Engineer: What surface does this nanobody cover on its target, an SMI1/KNR4 family protein from an uncultured Oscillibacter species?

The target sequence is: MDYLNWIQKMVTVRDEMRSLDSEKLYRYYPPNKGCSAEDIFQVENRLKITMDSQYAEFLKCADGWREFFASISLLGTRELISGPDMEMAKELLKIVHPLNPQLGFAEDELLPIAVDEVGACFFVITPPINGENGEVIWFAGQEVERYDSFDRFLSAILQYNIDDLEESFKGQESK

The starting nanobody is: DVQLQASGGGSVQAGGSLRLSCVASQNNLLFLEMGWYRQVPGSQRERVALIKGRKIVYAGSVEGRFTISRDNAKNSIYLQMNNLKPEDSAVYYCRAFLPRHYWGQGTQVTVSS

Predicted complex (target, then binder):
């Protein structure tokens, strides 16, 4: 996946949304500057994990993105190590994990990668297995959807932003 | 798949009140946003009231007259409509947002002079 092209498409959609959002329902933040390979290494050391290669490569292009979709923030290397978003996501995972006995992963194998402002919604990535990338799993009280890879998750997020722009800000036009 | 059921519409004289209800089909889901919209045939759908996290937003035309509330245990929202005016006549739709947009079928509100 071309992450810089995906970022540009996201910025374009969110800029148009910002221009139509007269009630300021959302906040609009730029993506964070990309991290270094050393930053990825430090996350892996601190968390004792192997990071998904697609997620790691994306973070080198944008090291997190605050409220990149509605109130949902994508976590970067700093948020992965510590902070209120990771703390909230881990507490929610403790609640949700026992309710999904067929999930196929231990709680500590699931890495939170995105969370909304009030913890209604969070996303985890599964560990890479046999050279294959992990899945991204969407939780909102229960499992809602899975994405076969981080790249598929990014494609979905772009589409959700496009759909929200069309339905919430443009879809009020008469037929 | 999530389904929303809106109810509580009807006919009322100007100055009257109605209470709309919207119930989501899945009790265990937590939505990022829930709200009420209204539409007169041939016009754009108008946002009436929205709950986003802890924030509540009203259209200027209904502020002070309408009150949105939420019951997370029942996965429901309500719209208390007071001092109704003929211009409030419309089909009222509830909406929920959980990266996707879910819309109810709507409930007719008719306010007569």
């Amino acid at each position: 996946m071309d992450y810089l092209n995906w970022i540009q498409k996201m910025v374009t959609v969110r800029d148009e949304m910002r221009s139509l959002d007269s009630e300021k329902l959302y906040r609009y933040y730029p993506p964070n500057k990309g991290c270094s390979a050393e930053d990825i290494f430090q996350v892996e050391n601190r968390l004792k994990i192997t990071m998904d290669s697609q997620y790691a490569e994306f973070l080198k292009c944008a090291d997190g993105w605050r409220e990149f979709f509605a109130s949902i923030s994508l976590l970067g290397t700093r948020e992965l190590i510590s902070g209120p978003d990771m703390e909230m996501a881990k507490e929610l995972l403790k609640i949700v994990h026992p309710l999904n006995p067929q999930l196929g992963f231990a709680e500590d194998e699931l890495l939170p990668i995105a969370v909304d402002e009030v913890g209604a919604c969070f996303f985890v990535i599964t560990p890479p297995i046999n050279g294959e990338n992990g899945e991204v799993i969407w939780f909102a009280g229960q499992e809602v959807e899975r994405y076969d890879s981080f790249d598929r998750f990014l494609s979905a997020i772009l589409q959700y932003n496009i759909d929200d722009l069309e339905e919430s800000f443009k879809g009020q036009e008469s037929k | 798949d999530v389904q929303l059921q809106a109810s509580g519409g009807g006919s009322v004289q100007a100055g009257g009140s109605l209470r709309l209800s919207c119930v989501a089909s899945q009790n265990n889901l937590l939505f990022l946003e829930m709200g009420w919209y209204r539409q007169v045939p041939g016009s754009q759908r108008e946002r009436v009231a929205l709950i986003k996290g802890r924030k509540i937003v009203y259209a200027g035309s209904v502020e002070g007259r309408f009150t949105i509330s939420r019951d997370n245990a029942k996965n429901s929202i309500y719209l208390q409509m007071n001092n109704l005016k003929p211009e409030d006549s419309a089909v009222y739709y509830c909406r929920a947002f959980l990266p996707r947009h879910y819309w109810g079928q709507g409930t007719q509100v008719t306010v007569s002079s």

Analyst: It covers a hydrophobic patch around target Phe69, Trp138 and Ala140, a loop bearing Leu25 and Tyr26, and an acidic helix carrying Asp164 and Glu167. Numbering is sequential along each chain, with no antibody scheme. Every structure and binding outcome here comes from computation rather than experiment.

Engineer: How does Pro99Asn, in the binder's CDR3 loop, fare?

Analyst: It is computed to be favorable and joins the parent sequence. Asparagine keeps proline's contacts with target Trp138 and Tyr160, trades Phe69 for Val144, and hydrogen-bonds to Glu145, which loses its salt bridge to binder Arg100. A small amide may suit this border between aromatic and charged residues.

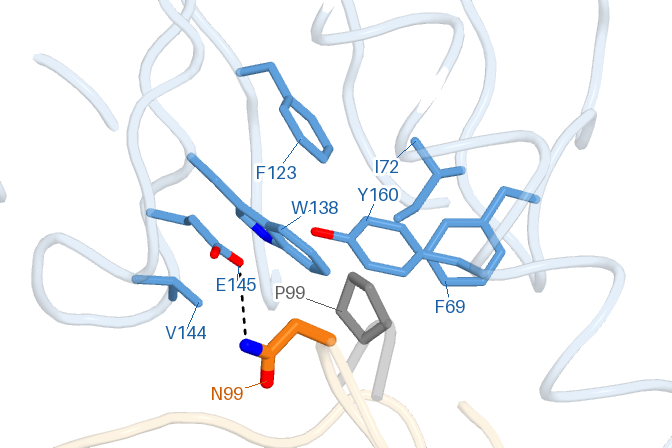
Pro99Asn, with the old side chain gray, the new one orange, and target residues including Trp138, Glu145 and Tyr160 blue. In every panel, a dashed line is a polar contact in that particular model; only those that persist from model to model count as bonds in the text.

Engineer: What about Leu32Gln in CDR1?

Analyst: That mutation is computed to be unfavorable. Glutamine still meets target Ile72 and Cys121 but loses Asp116. Burying a polar amide beside nonpolar neighbors is probably costly.

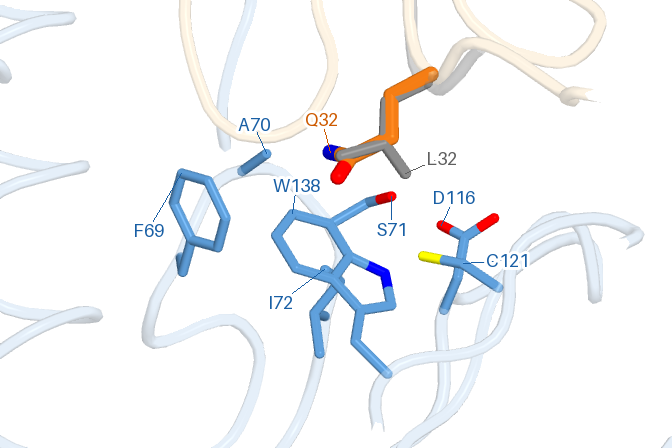
Leu32Gln beside target Ile72, Asp116 and Cys121.

Engineer: And its neighbor, Phe31Lys?

Analyst: This candidate is computed to be strongly unfavorable, with no reliable placement on the target. Phenylalanine only grazes target Ala120, so its contacts don't explain the result. It may support CDR1's shape.

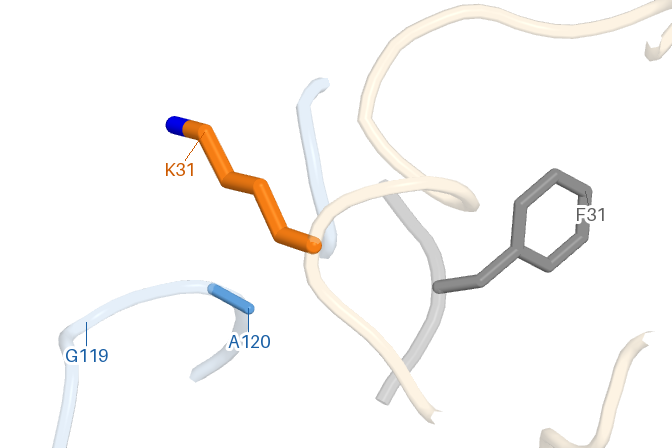
Phe31Lys, overlaid on the parent's pose, near target Gly119 and Ala120.

Engineer: What does Leu98Ile do in CDR3?

Analyst: The swap is computed to be unfavorable. Leucine lies against target Trp138, Ala140 and Val144, whereas isoleucine misses Ala140. Branching closer to the backbone may fit this patch less well.

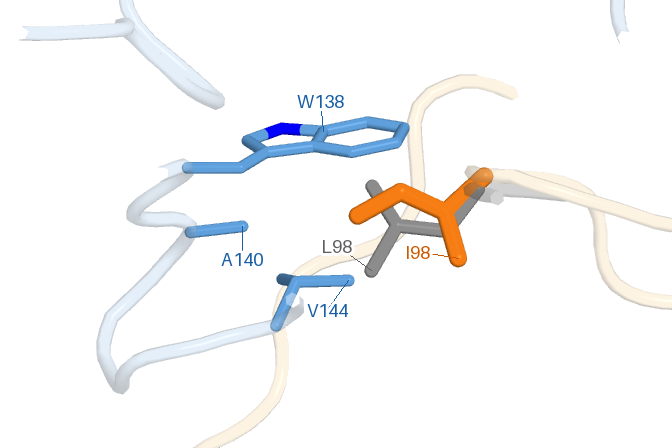
Leu98Ile with target Trp138, Ala140 and Val144.

Engineer: How about Phe31Leu + Leu98Trp?

Analyst: Together they are computed to be strongly unfavorable, and no dependable binding geometry emerges. Tryptophan may crowd the patch around target Trp138, but the CDR1 mutation could also contribute.

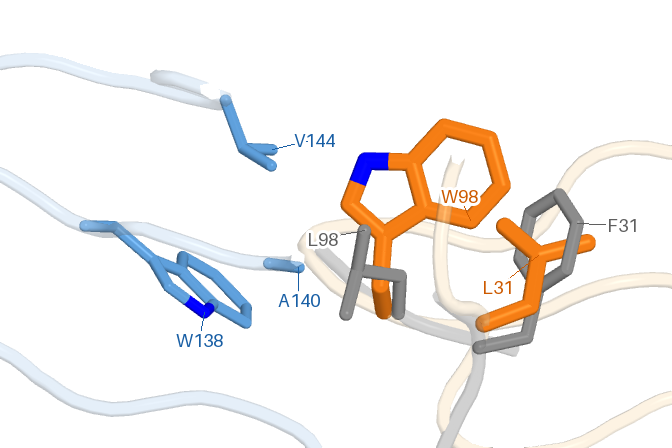
Phe31Leu + Leu98Trp, with target Trp138, Ala140 and Val144.

Engineer: What comes of Arg54Leu + Phe97Leu, in CDR2 and CDR3?

Analyst: The pair is computed to be favorable, and both enter the parent sequence. Binder position 54 largely withdraws from target Val118, while position 97 keeps target Phe69 and releases Asp164. Salt bridges appear from binder Lys52 to target Glu117 and from binder Arg95 to Asp164. Removing the ring may make room near that acid, though neither mutation can be credited alone.

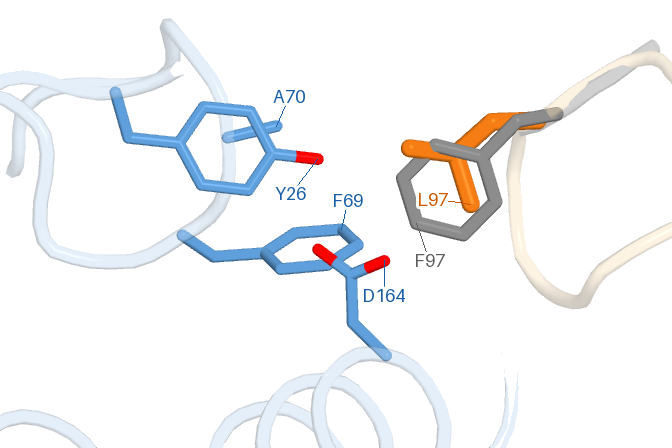
Phe97Leu among target Tyr26, Phe69, Ala70 and Asp164.

Engineer: And Leu50Val + Leu98Glu, in those same loops?

Analyst: This combination is computed to be strongly unfavorable, leaving the binder's position uncertain. It shortens a side chain resting on target Leu25 and brings charge to the hydrophobic Trp138 patch. Either could be responsible.

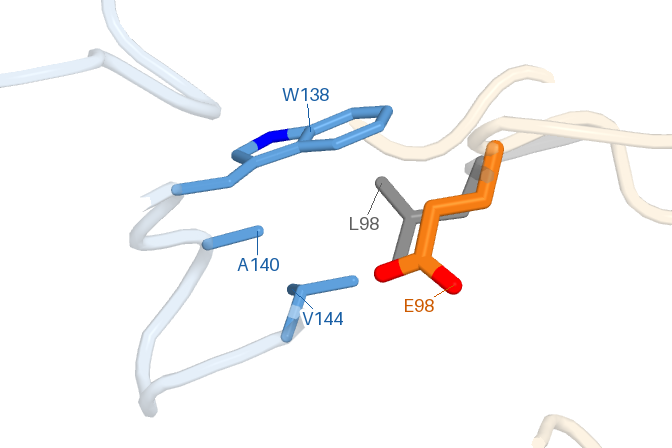
Leu98Glu, overlaid on the parent's pose, beside target Trp138, Ala140 and Val144.

Engineer: What happens with Ala59Gly in CDR2?

Analyst: It is computed to be about neutral, so the parent sequence stays. Both residues merely brush target Glu23, suggesting the methyl group adds little.

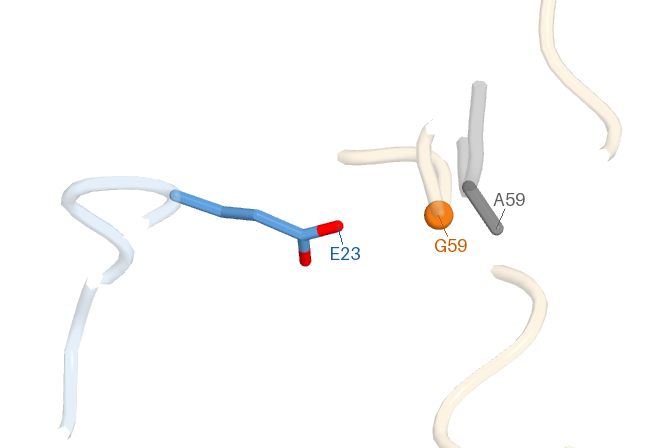
Ala59Gly near target Glu23.

Engineer: How does Arg95Val in CDR3 do?

Analyst: Valine is computed to be favorable and is carried forward. It makes no stable target contact, giving up arginine's salt bridge to Asp164 and hydrogen bond to Ser168. However, binder framework residues Tyr37 and Gln39 gain hydrogen bonds to the backbones of target Ser168 and Gln172, respectively. Removing a long side chain may let the target's tail settle against the framework.

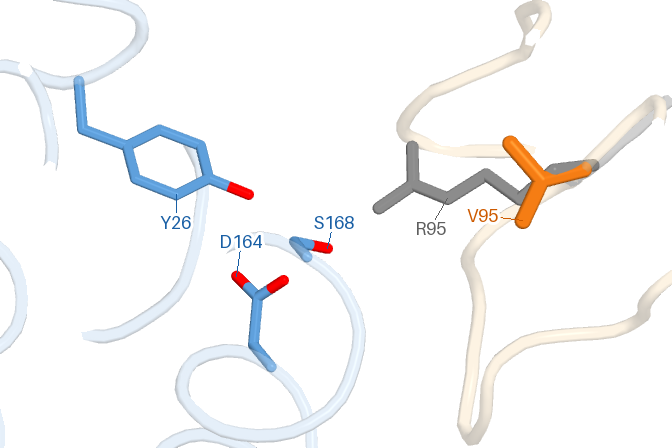
Arg95Val with target Tyr26, Asp164 and Ser168.

Engineer: What about Leu98Phe?

Analyst: It is computed to be strongly unfavorable. The ring retains target Trp138 and Val144 but loses Ala140, and binder Tyr37 and Gly42 lose hydrogen bonds to the target. Extra bulk here may disturb distant contacts.

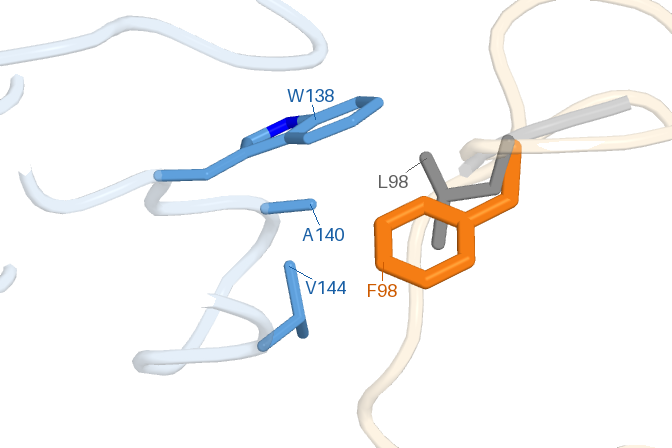
Leu98Phe beside target Trp138, Ala140 and Val144.

Engineer: And Lys52Trp in CDR2?

Analyst: That candidate is computed to be strongly unfavorable. Lysine lies along target Leu25 and Tyr26 and pairs its charge with Glu117, while tryptophan meets Ser71 instead. The binder shifts, and its Leu30 loses a backbone hydrogen bond to target Ala140. The site appears to suit a slender, positively charged side chain.

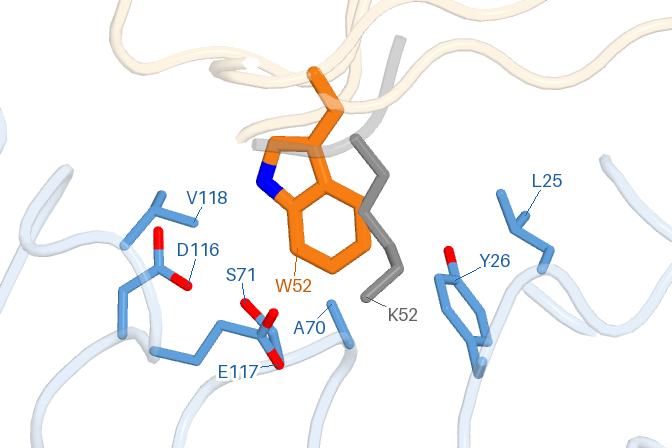
Lys52Trp among target Leu25, Tyr26, Ser71 and Glu117.

Engineer: What is the result for Leu50Phe + Leu98Tyr?

Analyst: The two are computed to be strongly unfavorable. Binder Phe50 scarcely contacts target Leu25, and binder Tyr98 loses target Ala140 despite gaining a hydrogen bond to Val144's backbone. Both rings may fit poorly, but their effects aren't separated.

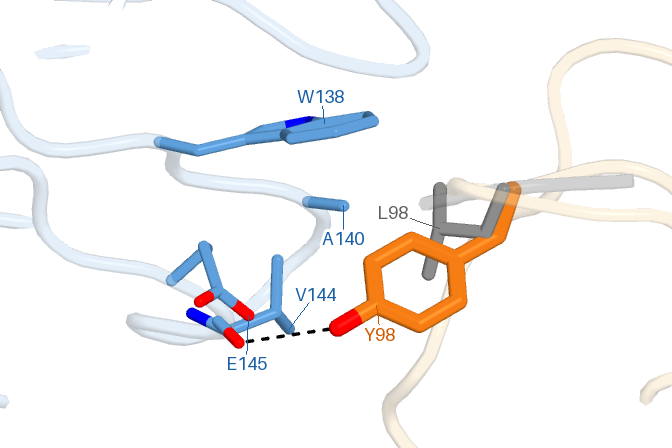
Leu98Tyr with target Trp138, Ala140, Val144 and Glu145.

Engineer: How about Tyr58Leu in CDR2?

Analyst: The effect is computed to be roughly neutral, and tyrosine stays. Either side chain only skims target Glu23, consistent with a peripheral position.

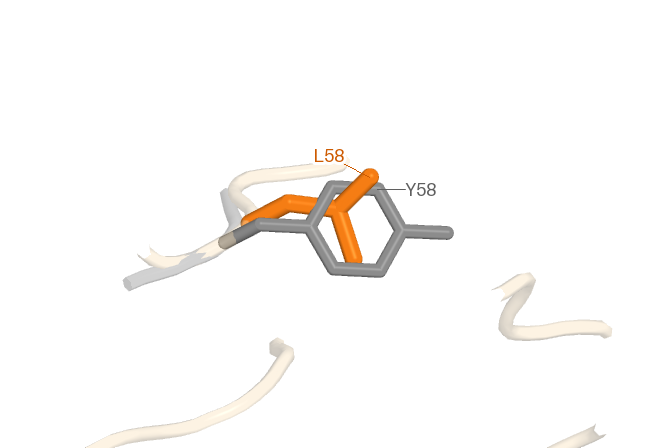
Tyr58Leu, with no target residue close enough to draw.

Engineer: What does Asn99Ala do?

Analyst: Alanine is computed to be strongly unfavorable. It keeps target Trp138 and Tyr160 but loses Val144, and framework contacts with target Ser168 and Ser174 are lost too. It may be too short to span the site.

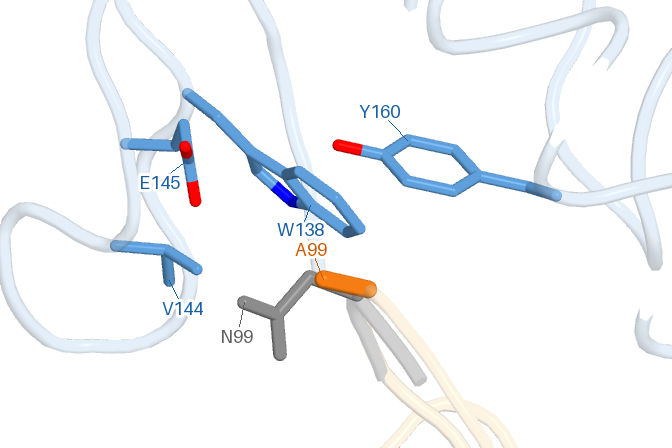
Asn99Ala beside target Trp138, Val144, Glu145 and Tyr160.

Engineer: And Asn99Pro, restoring the starting residue?

Analyst: The reversal is computed to be strongly unfavorable. Target Val144 is lost again, along with binder Tyr37's hydrogen bond to target Ser168. Asparagine's earlier bond to target Glu145 is absent in this parent, so reaching Val144 seems the likelier advantage.

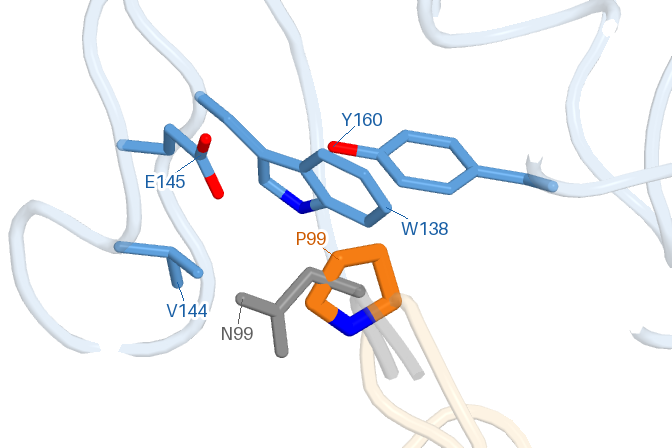
Asn99Pro with target Trp138, Val144, Glu145 and Tyr160.

Engineer: How does Leu29Ile + Leu30Ile in CDR1 fare?

Analyst: It is computed to be about neutral and isn't adopted. Binder position 29 still meets target Gln142, while position 30 keeps target Ala120, Ala140 and Gly141. The hydrogen bond to Ala140 joins two backbones, which may explain the tolerance.

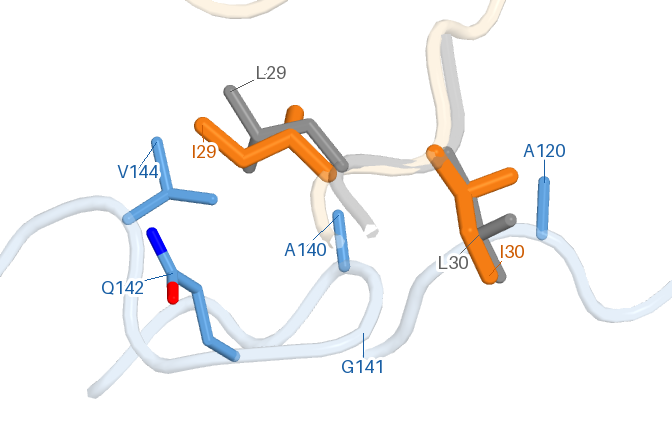
Leu29Ile + Leu30Ile near target Ala120, Ala140, Gly141 and Gln142.

Engineer: Which candidate is best overall?

Analyst: The one carrying Arg54Leu + Arg95Val + Phe97Leu + Pro99Asn. It is computed to be far more favorable than the start, with a confidently predicted interface.

Its sequence is: DVQLQASGGGSVQAGGSLRLSCVASQNNLLFLEMGWYRQVPGSQRERVALIKGLKIVYAGSVEGRFTISRDNAKNSIYLQMNNLKPEDSAVYYCVALLNRHYWGQGTQVTVSS

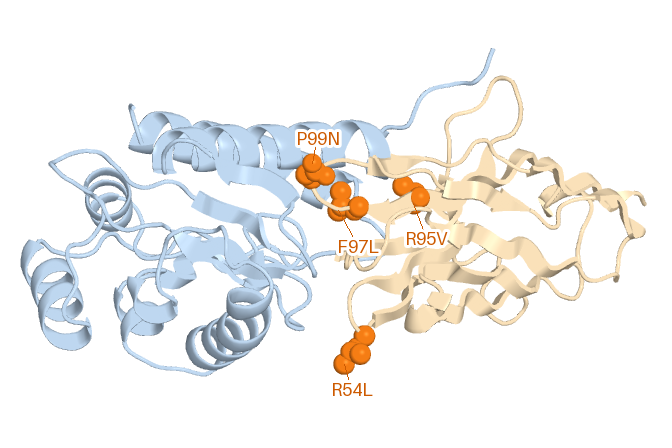
The whole final complex, with the target pale blue, the binder pale orange and the side chains changed from the start as orange spheres.

Engineer: What does this target want from a binder?

Analyst: The predictions favor modestly sized CDR3 side chains on the hydrophobic patch: leucine at 98 against target Trp138, Ala140 and Val144, and asparagine at 99 reaching Trp138, Val144 and Tyr160. Leucine at 97 covers target Phe69, though its support comes from a paired mutation. Valine is preferred to arginine at 95, apparently helping the framework meet the target's tail.

Elsewhere, they favor keeping binder Leu32 against target Ile72 and Cys121, and binder Lys52 paired with target Glu117. The best model also retains binder Leu50 on target Leu25 and the backbone bond from binder position 30 to target Ala140.

They disfavor rings or isoleucine at binder position 98, alanine or proline at 99, glutamine at 32, tryptophan at 52 and lysine at 31. Charge at 98 is suspect but appears only in a pair. Binder positions 29, 30, 58 and 59 tolerate the substitutions tried, with no predicted gain.